# An antibody Fv against a DinB family protein

A tryptophan on a strand of the target, a DinB family protein, marks the centre of this site, with a proline-containing turn on one side and a group of helices on the other. The binder was an antibody Fv that met this surface mainly through its heavy-chain loops.

Target sequence: MISYQVQSEKGFTDKIGELVCMLEHSRAVTITEVAELTQEELDECESGGNSIGMLLSHIAAIEYVHQVISFEHRDLTEEEMEEWGPALELGEKAQQKYHSLSIDEYLDVMEAIRDQTLELLKEKDDAWLYENREWPNGVSYNPYYLWFHVMEDEISHRGQIRSKLRAWNNKAAL

Starting design: VH: QITLKESGPTLVKPTQTLTLTCTFSGFYFLLTDVILSWIRQPPGKALEWLASIIWFEFDDYNPSLKSRLTVTKDTSKNQVVLTMTNMDPVDTATYYCARMESRAFAYWGQGTLVTVSS VL: DIQMTQSPSSLSTSVGDRVTITCRASQDIDKYLAWYQQKPGKAPKLLIYDASTLQSGVASRFSGSGSGTDFTFTISSLQPEDVATYFCQQGGTTLPTFGQGTKLEIK

Backbone model:
């Protein structure tokens, strides 16, 4: 069930609740487009490219990294980098790790990470979204931008997934 | 161990497009705190900053060269790519990939000399 | 653009001497000045950032001072391995700019 109204989600402060609404809408659209994919469709990978399974894992990994950056103000640990590095970097390591999995296995990871995001956001207020931070070159940013960017990344990769599905359907017709 | 390595052609003809790749490795500490930059040094001259990219966030360009420069990332290969159009002999330089920390460039690749000549 | 003017352009001195190089910014850059060492055919090496903070692993004979527009780089006792070109870089804006360098030689 997809809602087309942006409203503040219950259990969050006003701006955070609206952000959550948008994050959940974007995720719902992604799920609708991938929910019935077969393992073969998820694994299809052109030379030097990324499979749909790899892109789904990437979306989850980007969300996890932004949890660490926005809530904990730290770099990934060596253990976290070993766990999430393949999904973040993509390429051969991702191809080896994200292969022969079902759609439910990918969606379960995405759900687990999102559930943690929601729990962490419940502990924050709207003032936190505007907390001033600075990149190494002196440019200011805030947690609001970081979480908008998580959504932006998912939407962009959903476009890539659509393109791969179109290519798959064309290949199957030959 | 953070490492940076530039790759691409060492000779380019005038008017051609230069494409250079920076391949990096090591820990990711924070993706929003990673600024990778392209910097060039003509023989015997000062360094000149060309472009920067914050991984997953935005890119920025030297205003005097902006119309000729594009920086992109290849998330599948841990790479940042510089494209510079309409090369001219004055663009002959060593091109470096560097990582910024605390408003300074703490990590550098070895550099690649690009000669623009007919 | 912020122009960085270095002085002197070259310097020849003896092992054990104190070396002083200056860098002047065309506008206020607060403390956001870095110093680099570059040997022929090599990439620059960061020595000092934030005007006076020594980069990890850099010898304590290197130091920096200044703020605003006028900055000084010092080698307290010149060593043979310090033969290089030294240059400053401002980070006070999102457009980093570099000094032209000071070539340091040992007589």
């Amino acid at each position: 069930m997809i809602s087309y109204q942006v409203q503040s989600e219950k259990g969050f402060t006003d701006k955070i609740g609206e952000l959550v609404c948008m994050l959940e809408h974007s995720r719902a659209v992604t799920i609708t487009e991938v929910a019935e994919l077969t393992q073969e469709e998820l694994d299809e990978c052109e030379s030097g490219g990324n499979s749909i399974g790899m892109l789904l894992s990437h979306i989850a990994a980007i969300e996890y990294v932004h949890q660490v950056i926005s809530f904990e103000h730290r770099d990934l640990t060596e253990e976290e980098m070993e766990e999430w590095g393949p999904a973040l970097e993509l390429g051969e390591k991702a191809q080896q790790k994200y292969h022969s999995l079902s759609i439910d296995e990918y969606l379960d990871v995405m759900e687990a990470i999102r559930d943690q995001t929601l729990e962490l956001l419940k502990e924050k207020d709207d003032a936190w979204l505007y907390e001033n931070r600075e990149w190494p070159n002196g440019v200011s940013y805030n947690p609001y931008y970081l979480w908008f960017h998580v959504m932006e990344d998912e939407i962009s990769h959903r476009g890539q997934i659509r393109s791969k599905l179109r290519a798959w359907n064309n290949k199957a017709a030959l | 161990q953070i490492t940076l390595k530039e790759s691409g052609p060492t000779l380019v003809k005038p008017t051609q497009t230069l494409t250079l790749t920076c391949t990096f490795s090591g820990f990711y500490f924070l993706l929003t705190d990673v600024i990778l930059s392209w910097i060039r040094q003509p023989p015997g001259k000062a360094l000149e900053w060309l472009a920067s990219i914050i991984w997953f966030e935005f890119d920025d360009y030297n205003p005097s060269l902006k119309s000729r420069l594009t920086v992109t990332k290849d998330t599948s290969k841990n790479q940042v790519v510089l494209t510079m159009t309409n090369m001219d002999p004055v663009d002959t330089a060593t091109y470096y990939c560097a990582r910024m920390e605390s408003r300074a460039f703490a990590y550098w690749g070895q550099g690649t000399l690009v000669t623009v000549s007919s | 653009d912020i122009q960085m003017t270095q002085s002197p352009s070259s310097l020849s001195t003896s092992v054990g001497d104190r070396v002083t190089i200056t860098c002047r910014a065309s506008q206020d850059i607060d403390k956001y000045l870095a110093w680099y060492q570059q040997k022929p055919g090599k990439a620059p090496k960061l020595l000092i950032y934030d005007a006076s903070t020594l980069q990890s692993g850099v010898a304590s004979r290197f130091s920096g001072s200044g703020s605003g527009t006028d900055f000084t780089f010092t080698i307290s006792s010149l060593q043979p391995e310090d033969v290089a070109t030294y240059f400053c870089q401002q980070g006070g804006t999102t457009l980093p700019t570099f000094g032209q360098g000071t070539k340091l030689e040992i007589k």

Each round made one change to the running best and compared the variant with it. All structures and effects on binding were computed, and none was measured. Residues are numbered sequentially along each chain, not by an antibody scheme.

## CDR-H3 and CDR-H2 along the strands and turn

Round 1 changed heavy-chain Arg103 to Tyr in CDR-H3. The arginine formed a salt bridge with target Glu134 and a backbone-to-backbone hydrogen bond with target Pro136. By the model, the variant was far less likely to bind. It could not be placed reliably on the target, so its contacts are unknown, but tyrosine has no positive charge to pair with the glutamate.

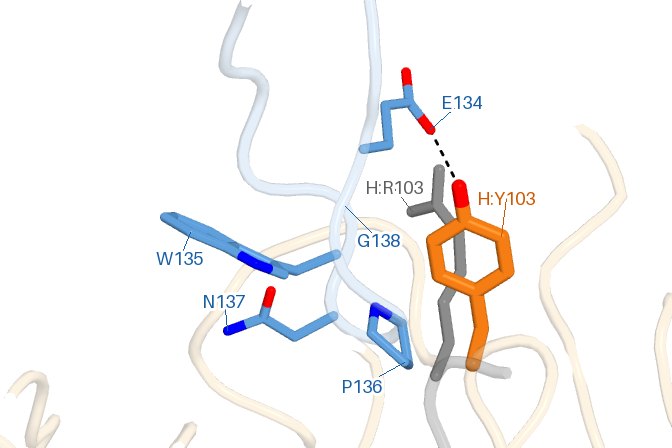
Heavy-chain Arg103 to Tyr, with the old side chain in gray, the new one in orange and target residues Glu134 through Gly138 in blue. In every panel, a dashed line is a polar contact in that particular model; the description keeps to bonds found in a majority of the models.

In round 2, heavy-chain Ser102, which only grazed target Pro136, became Thr. The predicted chance of binding hardly moved, and the change was not kept. Threonine grazed the same proline, and new packing between heavy-chain Leu31 and target Ile69 brought no evident benefit.

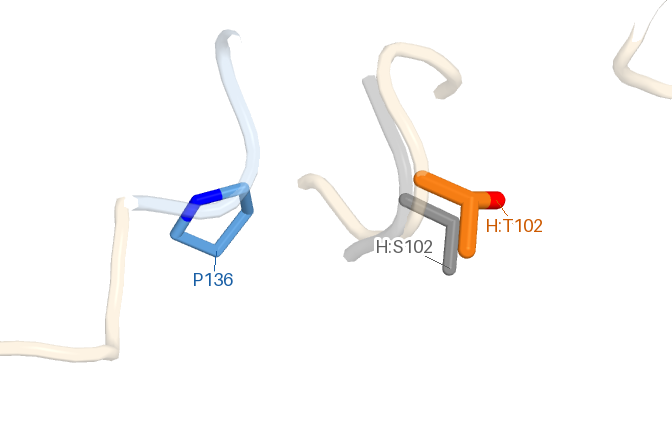
Heavy-chain Ser102 to Thr beside target Pro136.

Round 3 changed heavy-chain Arg103 to Val, putting a short, branched side chain in place of the partner of target Glu134. The model made binding much less likely and gave no dependable structure for the complex. Valine probably lacked both the reach and the charge for this spot.

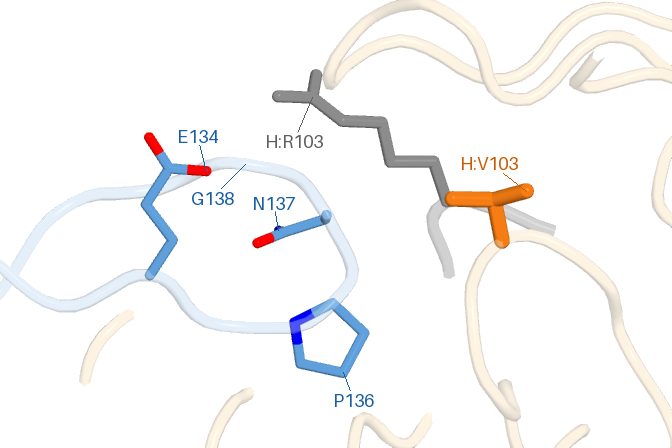
Heavy-chain Arg103 to Val near target Glu134, Pro136 and Asn137.

Round 4 tried a small polar residue at the same salt bridge, heavy-chain Arg103 to Ser. This variant was predicted to be less likely to bind, and its placement was again uncertain. The drop was smaller than with tyrosine or valine, but a hydroxyl apparently could not stand in for the charge.

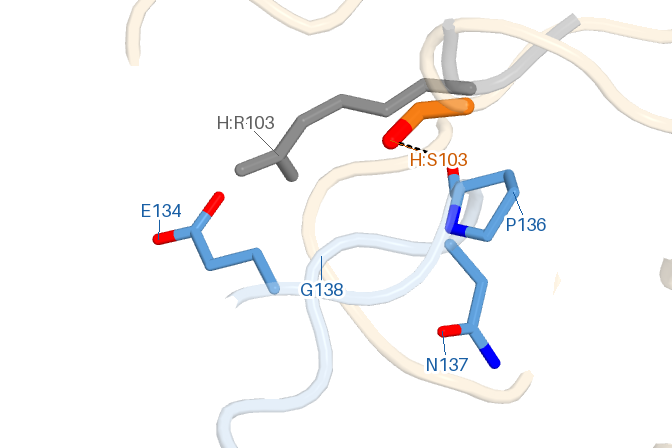
Heavy-chain Arg103 to Ser near target Glu134, Pro136 and Asn137.

In CDR-H2, heavy-chain Phe58 lay against target Trp135 and Val139, and round 5 changed it to Ile. Binding was about as likely as before in the model, so Phe58 stayed. Isoleucine held on to Trp135 and lost Val139, which suggests that the valine contact mattered little.

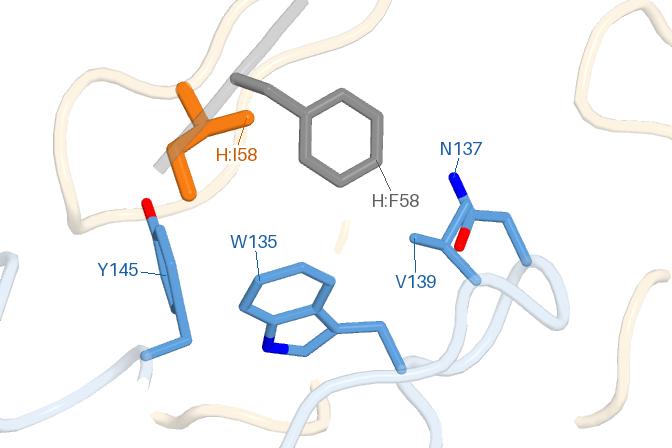
Heavy-chain Phe58 to Ile with target Trp135, Asn137, Val139 and Tyr145.

Round 6 changed heavy-chain Glu101 to Tyr, at a CDR-H3 position that just brushed target Pro136. The model saw no real difference, and the change was dropped. Tyrosine made the same faint contact, so its ring seems to have found no additional surface to cover.

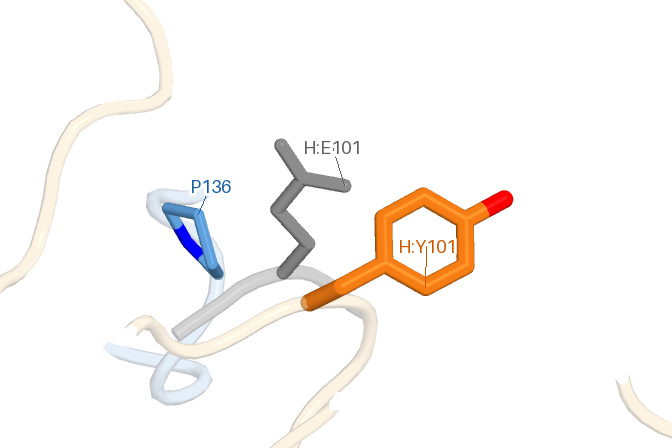
Heavy-chain Glu101 to Tyr beside target Pro136.

Round 7 changed heavy-chain Arg103 to Trp, setting the largest side chain where arginine had engaged target Glu134 and Pro136. Predicted binding became far less likely. No trustworthy arrangement emerged, and bulk appeared to be no substitute for the ion pair.

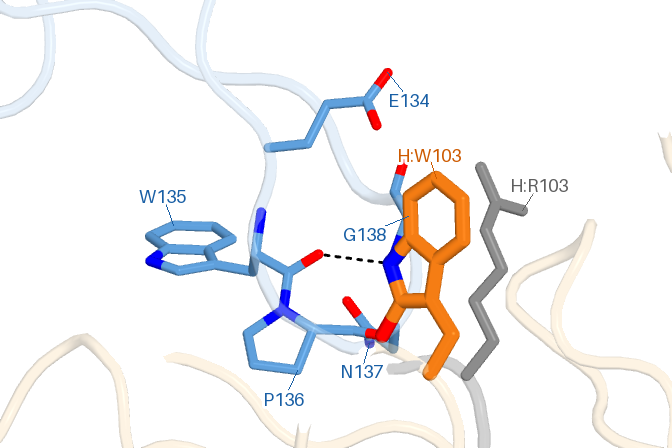
Heavy-chain Arg103 to Trp with target residues Glu134 through Gly138.

Round 8 offered target Glu134 and Pro136 an aliphatic neighbour instead, heavy-chain Arg103 to Leu. This too was far less likely to bind by the model, with no reliable placement. Every replacement had removed the positive charge, making the lost salt bridge the simplest shared explanation. The starting design remained the running best.

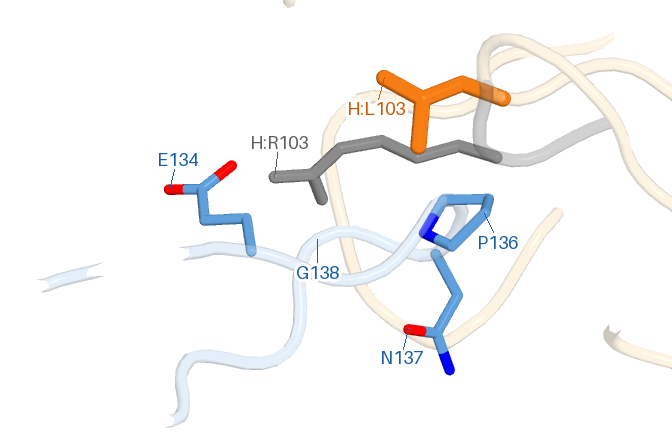
Heavy-chain Arg103 to Leu near target Glu134, Pro136 and Asn137.

## CDR-H1 and CDR-H2 from the turn to the helices

Round 9 changed heavy-chain Ile35 to Leu in CDR-H1, where isoleucine rested on target Pro136 and Asn137. The model found the variant more likely to bind, and it became the running best. Leucine touched the same residues, so the contacts do not explain the gain. Branching farther from the backbone may have suited the shape of the turn.

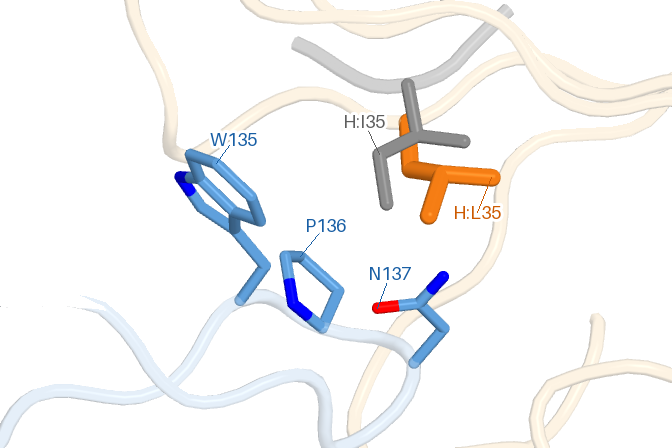
Heavy-chain Ile35 to Leu with target Trp135, Pro136 and Asn137.

Heavy-chain Trp55 in CDR-H2 made only glancing contact with Ile62 on a target helix, and round 10 changed it to Met. The computed likelihood of binding stayed level, and tryptophan was retained. Methionine leaned on target Trp135 instead, apparently an even trade.

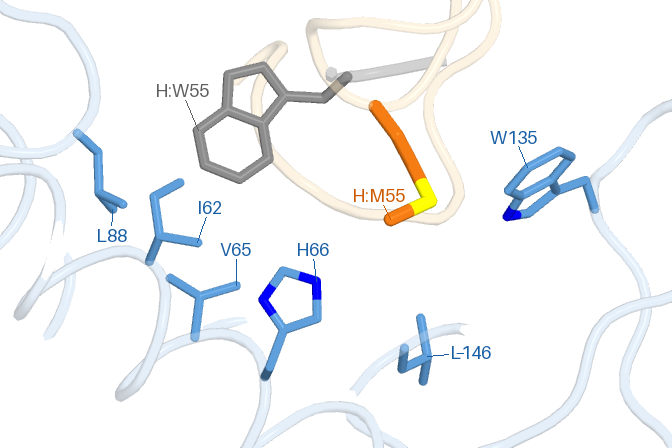
Heavy-chain Trp55 to Met among target Ile62, Val65, His66 and Trp135.

Round 11 changed heavy-chain Thr32 to Arg in CDR-H1. In the running best, the threonine lightly touched target Ile69 and Trp135. The variant was neither more nor less likely to bind by the model and was set aside. Arginine packed against Ile69 and hydrogen-bonded to the backbone of target His73, gains perhaps offset by the cost of ordering a long, flexible side chain.

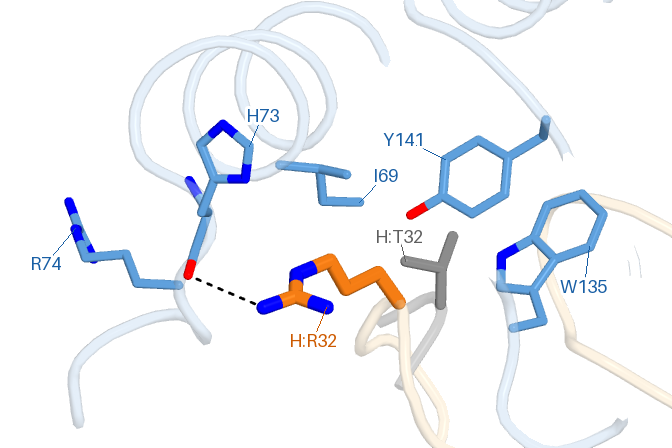
Heavy-chain Thr32 to Arg with target Ile69, His73, Arg74 and Trp135.

Round 12 returned to the residue skimming target Ile62, changing heavy-chain Trp55 to Leu. Predicted binding was about as likely as before, and the running best stood. Leucine made no lasting contact with the target, and heavy-chain Tyr28 lost its packing against target Met81. Neither aromatic contact seems to have contributed much in this background.

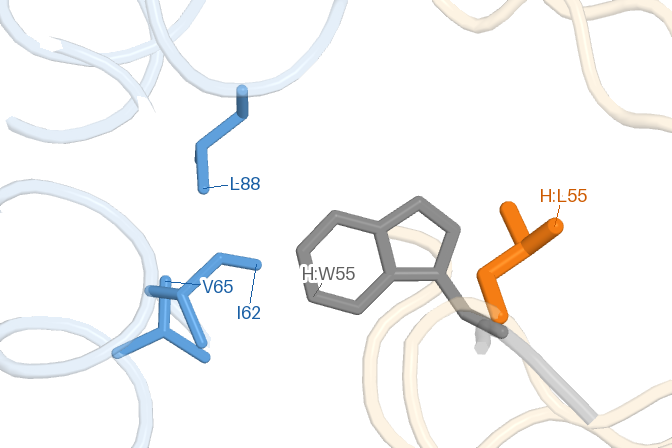
Heavy-chain Trp55 to Leu near target Ile62, Val65 and Leu88.

Round 13 changed heavy-chain Glu57 to Tyr in CDR-H2. The glutamate hydrogen-bonded to target His66 and lay against target Trp135. By the model, this variant was far more likely to bind, and it was carried forward. Tyrosine preserved the hydrogen bond while packing against target His66, Trp135, Tyr145, Leu146 and His149. This largely aromatic pocket probably suited a ring with a polar tip better than a carboxylate, which is costly to bury.

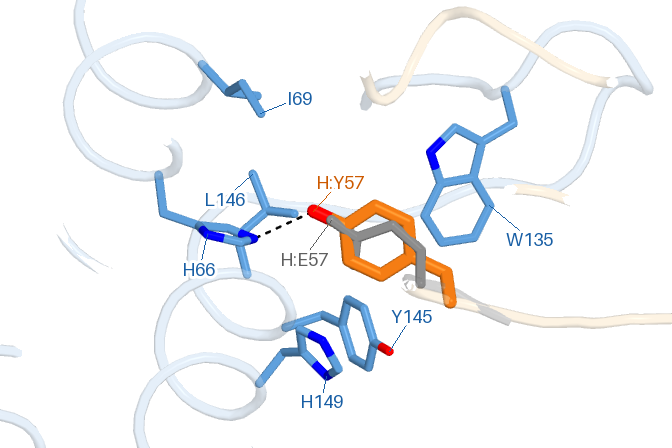
Heavy-chain Glu57 to Tyr among target His66, Trp135, Tyr145, Leu146 and His149.

Next door, heavy-chain Phe56 packed against target Ile62 and made a backbone hydrogen bond to target His149. Round 14 changed it to Asn. Binding became more likely in the model, giving a new running best. Asparagine only brushed target His149 and Asp153, but heavy-chain Trp55 now settled against Ile62. The smaller residue may have helped by making room for its neighbour.

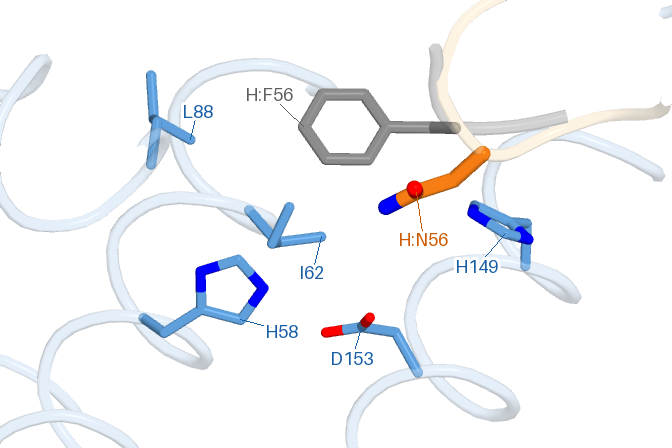
Heavy-chain Phe56 to Asn with target Ile62, His149 and Asp153.

## CDR-H1 and CDR-L3 at the flanks

Round 15 changed heavy-chain Leu30 to Val, shortening a CDR-H1 side chain that sat against target Met81 and Leu88. The model left the chance of binding essentially unchanged, and leucine stayed. Valine reached both residues, suggesting that this hydrophobic patch accepted either size. Elsewhere, heavy-chain Arg103 lost its packing against target Asn137.

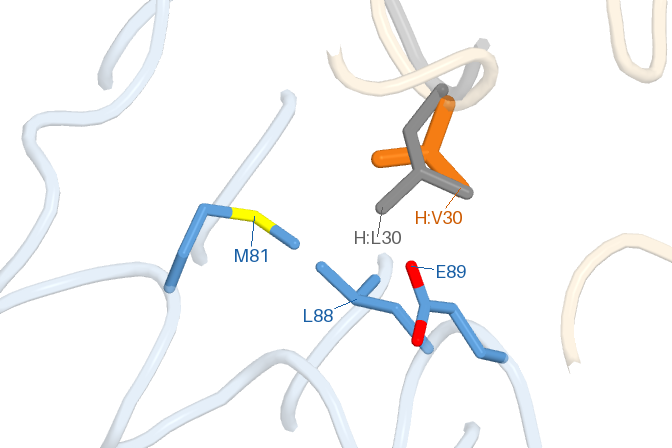
Heavy-chain Leu30 to Val near target Met81, Leu88 and Glu89.

In round 16, light-chain Thr94 in CDR-L3, in marginal contact with target Asn137 and Val139, became Val. The variant was predicted to be about equally likely to bind and was not adopted. Valine packed against Val139, while heavy-chain Arg103 again lost its packing against Asn137. The effects may have cancelled, or both may have been small.

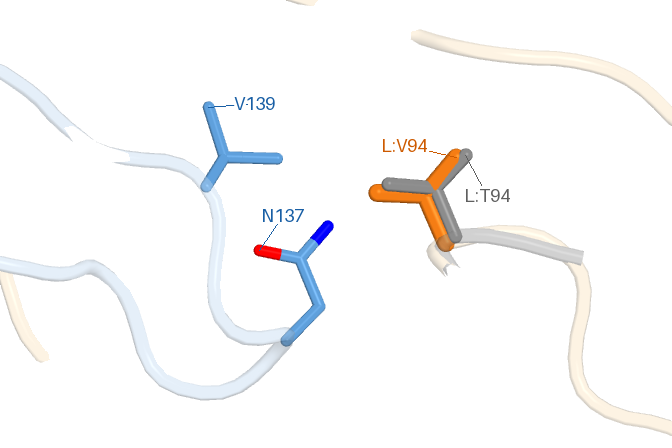
Light-chain Thr94 to Val beside target Asn137 and Val139.

## The whole interface

The best design of the series carried heavy-chain Ile35 to Leu, Phe56 to Asn and Glu57 to Tyr. By the model, it was far more likely to bind than the start, and its interface was predicted with confidence.

Final design: VH: QITLKESGPTLVKPTQTLTLTCTFSGFYFLLTDVLLSWIRQPPGKALEWLASIIWNYFDDYNPSLKSRLTVTKDTSKNQVVLTMTNMDPVDTATYYCARMESRAFAYWGQGTLVTVSS VL: DIQMTQSPSSLSTSVGDRVTITCRASQDIDKYLAWYQQKPGKAPKLLIYDASTLQSGVASRFSGSGSGTDFTFTISSLQPEDVATYFCQQGGTTLPTFGQGTKLEIK

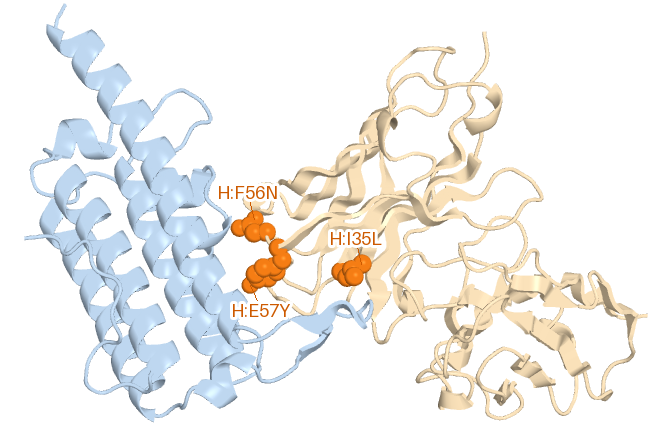
The whole final complex, with the target in pale blue, the binder in pale orange and the side chains that differ from the start as orange spheres.

The predictions favored two main anchors. One was arginine at heavy-chain 103, paired with target Glu134. The other was tyrosine at heavy-chain 57, filling the pocket lined by target Trp135, Tyr145, Leu146 and His149 while hydrogen-bonding to His66. In support, they preferred leucine over isoleucine at heavy-chain 35, against target Pro136 and Asn137, and asparagine over phenylalanine at heavy-chain 56, with the adjacent Trp55 lying on target Ile62, Val65 and His66. Heavy-chain Ile54 on target Trp135 and heavy-chain Met100 on the turn added hydrophobic packing, though neither was varied.

The predictions argued against neutral replacements for heavy-chain Arg103, especially hydrophobic or aromatic ones, and against leaving glutamate in the aromatic pocket. Heavy-chain positions 30, 32, 55, 58, 101 and 102 and light-chain 94 tolerated the changes tried without improving, although position 55 was tested only before Asn56 was in place. An added contact alone was often not enough: what the model favored most was a positive charge facing target Glu134 and a polar-tipped aromatic ring between target Trp135 and the helices.